Student: How can a nanobody grip a helical surface where greasy side chains lie among charged ones? The target is a CarD family transcriptional regulator from a Myxococcales bacterium: MAVYPVQGVTEILGIETIEIAGMSSRFYVLRRLDSDDTIRVPVSNVERVGLRRLVTDEEIAEVMDVLTADKIAIEEPNWNRRYRRYVEKIQSGSLADVSQVLRDLHLTRSDKQLSYGERRVYEMAMELLVQEVSVAQSKTADEVRDSVEQILG

The starting nanobody reads: QVQLVETGGGLVQTGGSLRLSCKASGRTIFVIAMGWFRQAPGKERDFVAKIELVLDDTTYADSVKGRFTISRDNASNMVYLLMNNLKPEDTAVYYCAAQDIRYVTVGGREVYDYWGQGTQVTVSS

Tutor: It must cover nonpolar target residues such as Tyr83 and Met124 while accommodating Arg84, Arg120 and Glu127. The structures and binding effects here all come from computation, not measurement. Numbering runs sequentially along each chain, with no antibody scheme. Each round makes replacements in the parent sequence, the best nanobody so far.

Student: What does proline in place of Ile101 do?

Tutor: Predicted binding is reduced. This CDR3 isoleucine nestles against the target's Val87, Ile90, Gln91 and Met124, with a backbone hydrogen bond to Gln91. Proline, shorter and lacking a backbone NH, only grazes the target's Val6 and Gln91.

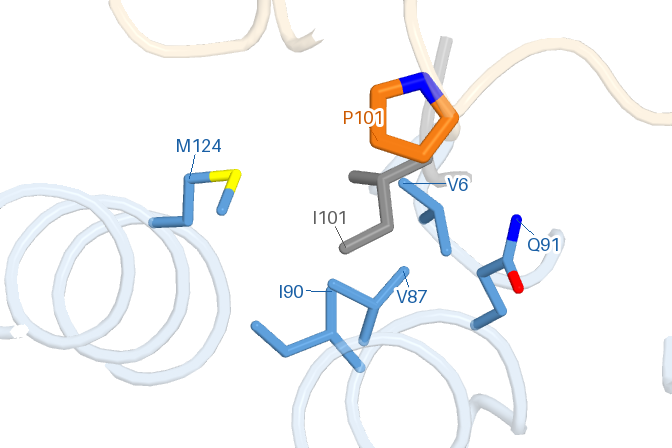
Proline in place of Ile101 near the target's Val87, Ile90, Gln91 and Met124, with the old side chain gray, the new orange and target residues blue. These views use one predicted model apiece and draw its polar contacts as dashes; a bond that most other predictions lack is treated as absent in the text.

Student: And valine in place of Phe30?

Tutor: It is a far poorer predicted binder. The CDR1 ring lies across the target's Met124, Glu127 and Leu128. Valine is probably too small to span them, and the variant has no reliable modelled placement.

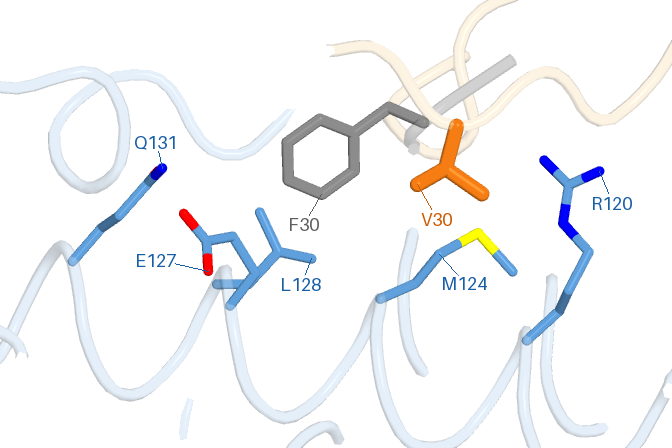
Valine in place of Phe30, overlaid on the parent's pose near the target's Met124, Glu127 and Leu128.

Student: What about glutamate in place of Leu55?

Tutor: That is computed to be unfavorable. This CDR2 leucine rests on the target's Trp79, Asn80 and Tyr83, while glutamate keeps only Tyr83. The nanobody's Glu52 and Asp57 also lose their salt bridges to the target's Arg84. A third acid may crowd them.

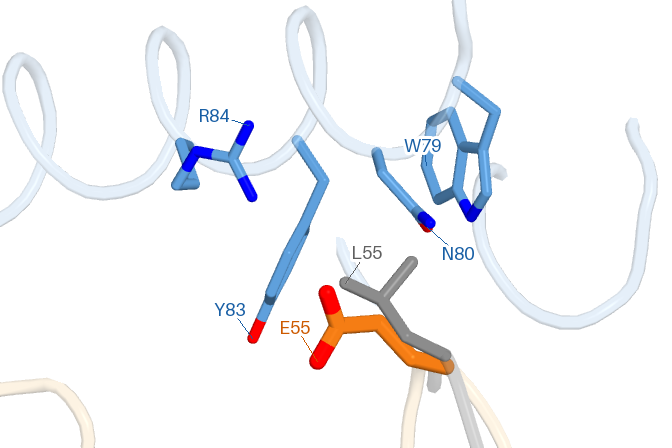
Glutamate in place of Leu55 beside the target's Trp79, Asn80, Tyr83 and Arg84.

Student: Alanine in place of Asp113?

Tutor: Predicted binding is improved, and this becomes the parent sequence. Neither residue steadily touches the target. The nanobody's Tyr103 gains contact with the target's Val6, but other contacts disappear, so the cause is unclear.

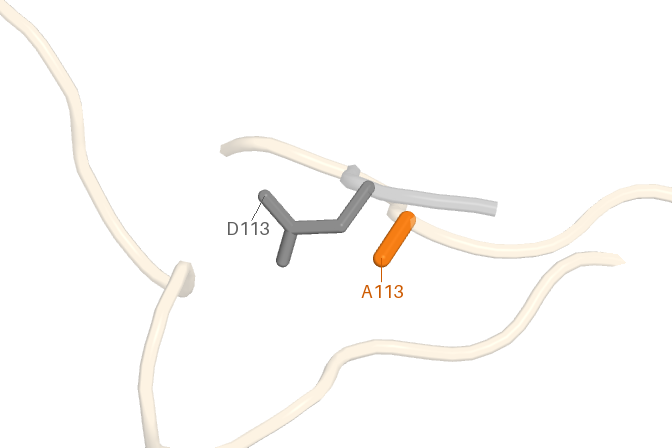
Alanine in place of Asp113, with no target residue close enough to draw.

Student: Suppose we put histidine in place of Leu53, methionine in place of Leu55, glutamine in place of Arg102 and isoleucine in place of Val104.

Tutor: The combination is predicted to be harmful. Position 55 lets go of the target's Trp79 and Arg84, and the nanobody's Ile32 leaves the target's Met124. Gln102 still meets the target's Leu128, while positions 53 and 104 stay marginal. No single replacement can be blamed.

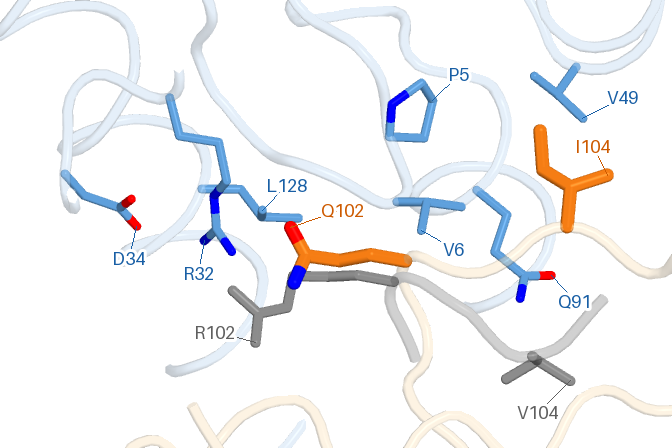
Glutamine in place of Arg102 and isoleucine in place of Val104 near the target's Val6, Val49, Gln91 and Leu128.

Student: How about proline in place of Ile32, glutamine in place of Glu52, phenylalanine in place of Tyr103 and tyrosine in place of Gly107?

Tutor: This variant is much less likely to bind, by the model. It shifts, position 32 leaves the target's Met124, and both salt bridges to the target's Arg84 vanish, one because glutamine is uncharged. Phe103 merely brushes the target's Gln7, and Tyr107 finds no partner. The losses may compound.

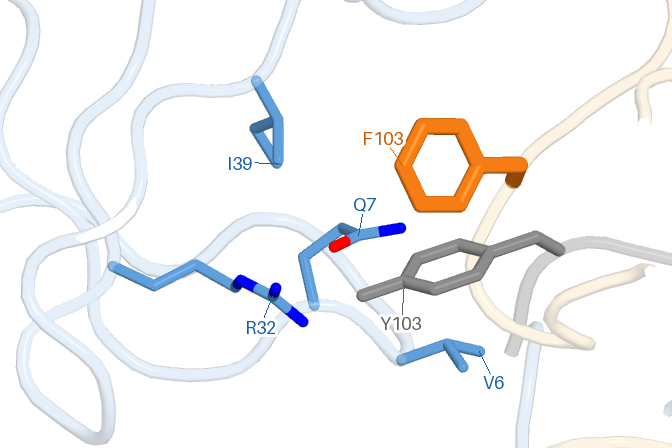
Phenylalanine in place of Tyr103 near the target's Val6 and Gln7.

Student: And aspartate in place of Tyr103, alone?

Tutor: It is predicted to be harmless, with no clear gain, so the parent sequence stays. Tyrosine leans on the target's Val6 and Gln7, whereas aspartate only skims that area. The ring seems dispensable here.

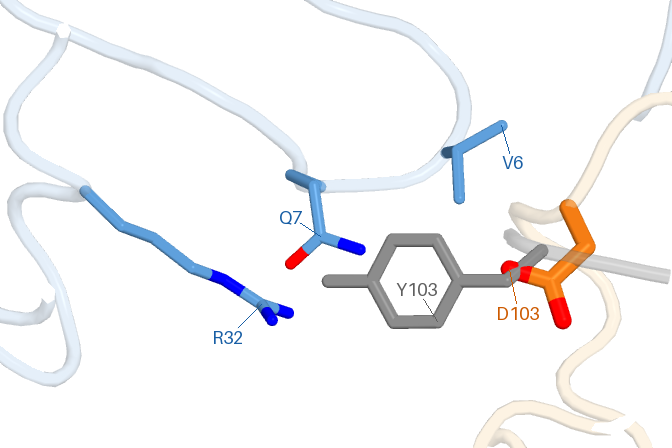
Aspartate in place of Tyr103 near the target's Val6, Gln7 and Arg32.

Student: What follows from leucine in place of Ile29, aspartate in place of Phe30, valine in place of Ile32 and arginine in place of Ile101?

Tutor: Predicted binding is sharply reduced, and no dependable pose emerges. All four original side chains touch the target's Met124. Bringing two charges to that greasy patch is plausibly costly, though their effects aren't isolated.

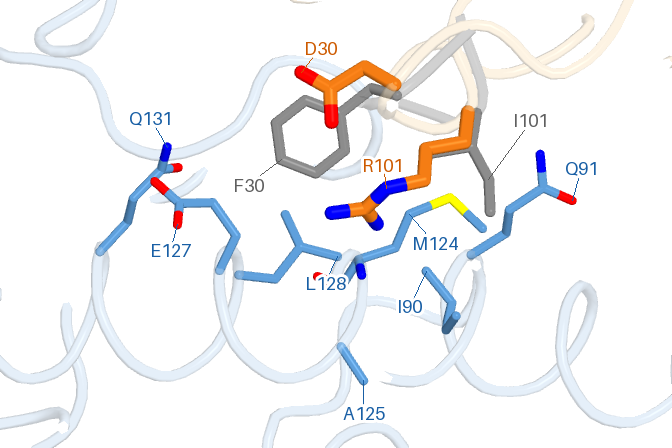
Arginine in place of Ile101 and aspartate in place of Phe30, overlaid on the parent's pose near the target's Ile90, Met124 and Leu128.

Student: Isoleucine in place of Leu55?

Tutor: This is a better predicted binder and the new parent sequence. Isoleucine keeps the target's Trp79, Asn80 and Tyr83 but leaves Arg84. The pose shifts, and the nanobody's Ile29 trades the target's Met124 for Glu127. Branching nearer the backbone may seat the loop better, although the contacts don't establish that.

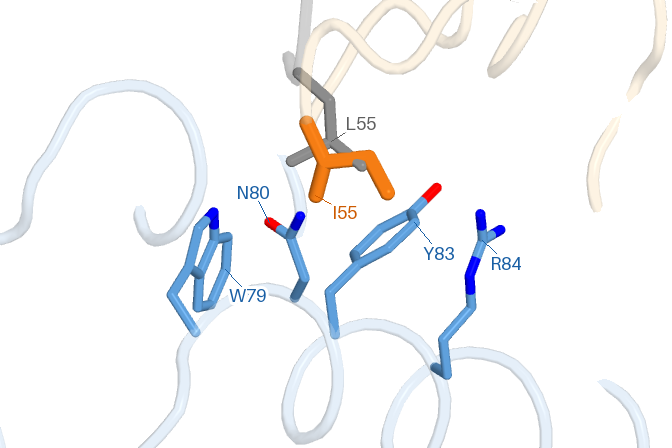
Isoleucine in place of Leu55 beside the target's Trp79, Asn80, Tyr83 and Arg84.

Student: Consider tyrosine in place of Arg27, leucine in place of Ile29, tyrosine in place of Ile101 and serine in place of Glu110.

Tutor: Together they are computed to be strongly unfavorable. The binder moves, and two salt bridges go: its Arg27 to the target's Glu127, and its Glu52 to the target's Arg84. Tyr101 still covers isoleucine's patch but loses the backbone hydrogen bond. Leu29 gains contacts, apparently without compensating, and position 110 stays unengaged.

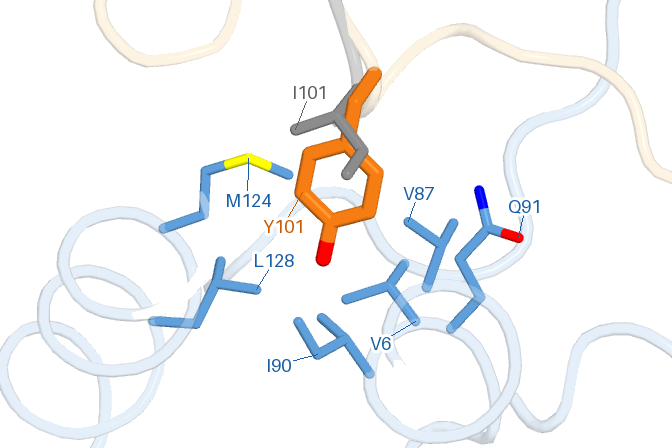
Tyrosine in place of Ile101 near the target's Val87, Ile90, Gln91 and Met124, with the old binder overlaid on the new pose.

Student: What of aspartate in place of Val31, phenylalanine in place of Leu53, asparagine in place of Tyr103 and asparagine in place of Val111?

Tutor: By the model, that design is less likely to bind. In a shifted pose, position 31 loses its backbone hydrogen bond to the target's Arg120, and the nanobody's Arg27 parts from the target's Glu127. CDR3 gains hydrogen bonds to the target's Gln91, one through Asn103, but seemingly too little to offset CDR1's losses.

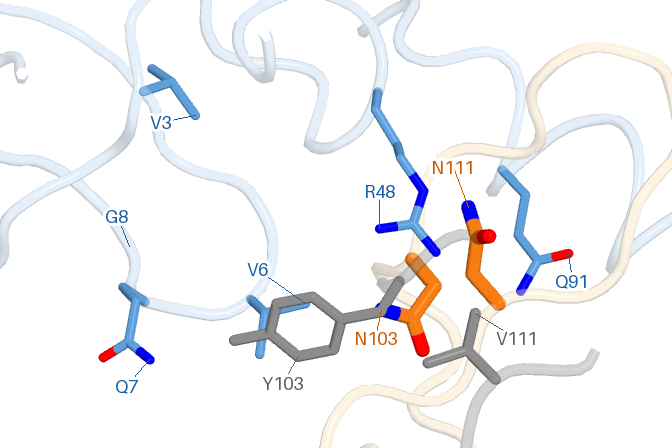
Asparagine in place of both Tyr103 and Val111 near the target's Val6, Arg48 and Gln91.

Student: Now isoleucine in place of Arg27, glutamate in place of Phe30, proline in place of Thr105 and glutamate in place of Val106?

Tutor: The result is a poorer predicted binder. The pose changes, Ile27 cannot pair with the target's Glu127, and Glu30 only grazes the target's Met124. The CDR3 replacements add little contact. Lost charge pairing and lost ring packing could both contribute.

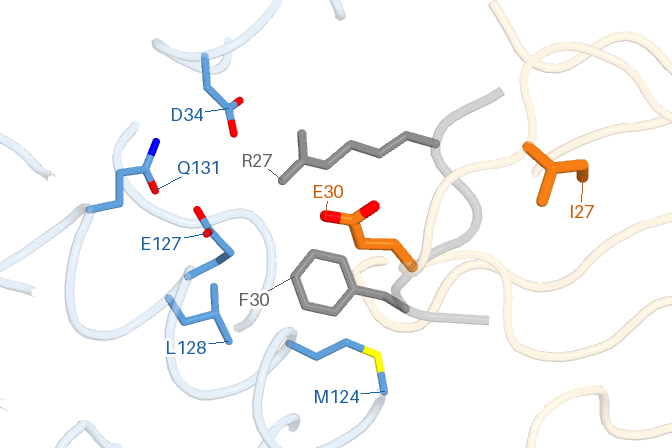
Glutamate in place of Phe30 and isoleucine in place of Arg27 near the target's Met124, Glu127 and Leu128.

Student: Take threonine in place of Ile29, asparagine in place of Gly107, glutamate in place of Arg109 and tryptophan in place of Tyr112.

Tutor: Predicted binding is essentially unchanged, and none is kept. Threonine gives up isoleucine's snug contact with the target's Glu123 and Glu127, suggesting position 29 is tolerant. The other three make little or no contact.

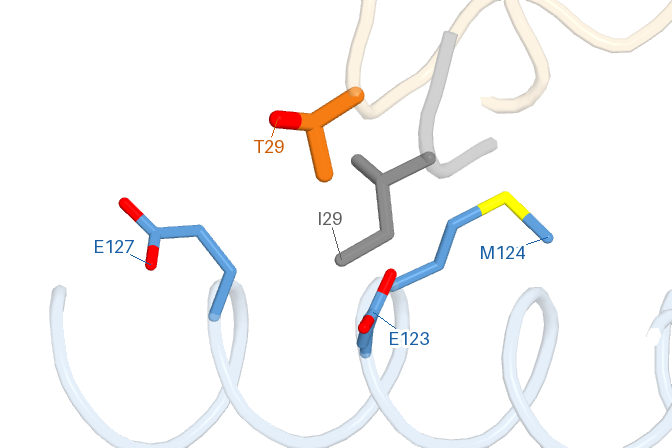
Threonine in place of Ile29 near the target's Glu123, Met124 and Glu127.

Student: Isoleucine in place of Val111?

Tutor: That is computed to be about neutral, and the parent sequence stands. Neither side chain has a steady partner, though the nanobody's Tyr103 regains the target's Val6.

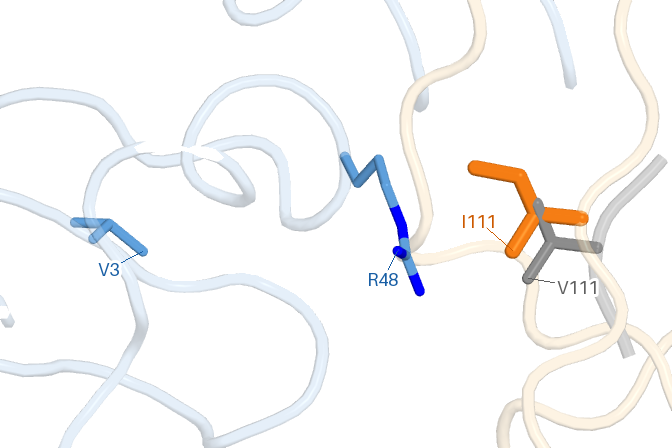
Isoleucine in place of Val111 near the target's Val3 and Arg48.

Student: And glycine in place of Ala33, phenylalanine in place of Val54, lysine in place of Val104 and alanine in place of Val106?

Tutor: The set is predicted to be helpful and is carried forward. In an adjusted pose, Phe54 keeps the target's Tyr83 and Arg120, exchanges Gly117 for Tyr116, and adds a backbone hydrogen bond to Trp79. Lys104 still lies against the target's Gln91, now hydrogen bonding to its backbone, and pairs backbone to backbone with the target's Tyr4. Gly33 and Ala106 make little or no contact, and the nanobody's Val31 loses its bond to the target's Arg120. Aromatic packing and backbone pairing may both help, but credit can't be divided.

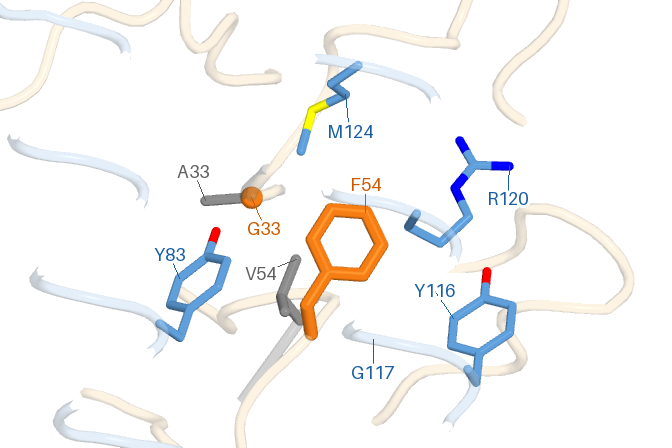
Phenylalanine in place of Val54 and glycine in place of Ala33 near the target's Tyr83, Tyr116 and Arg120, with the old binder overlaid on the new pose.

Student: Which design comes out best?

Tutor: That one, a far better predicted binder than the start, with a confidently modelled interface. It carries Gly33, Phe54, Ile55, Lys104, Ala106 and Ala113: QVQLVETGGGLVQTGGSLRLSCKASGRTIFVIGMGWFRQAPGKERDFVAKIELFIDDTTYADSVKGRFTISRDNASNMVYLLMNNLKPEDTAVYYCAAQDIRYKTAGGREVYAYWGQGTQVTVSS

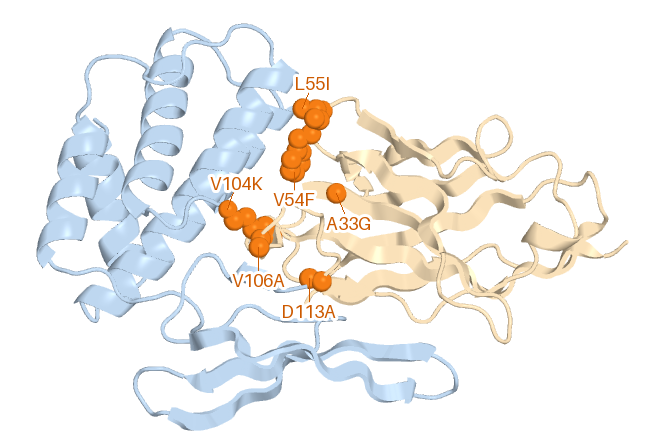
The final complex, with the target pale blue, the binder pale orange and side chains that differ from the start as orange spheres.

Student: So what does this target want?

Tutor: The predictions favor a nonpolar core, with the nanobody's Phe30, Ile32 and Ile101 around the target's Met124, and Ile55 against its Trp79 and Tyr83. Phe54 and Lys104 belong to the best design, though neither is tested alone. At the rim, the nanobody's Arg27 pairs with the target's Glu127, and its Asp57 with the target's Arg84. CDR3's backbone bonds to the target's Tyr4, Val6 and Gln91.

Positions 29, 103 and 111 appear more forgiving. The predictions argue against shrinking Phe30, putting proline at 101 or an acid at 55, and combinations that charge the nonpolar core or strip the rim's salt bridges.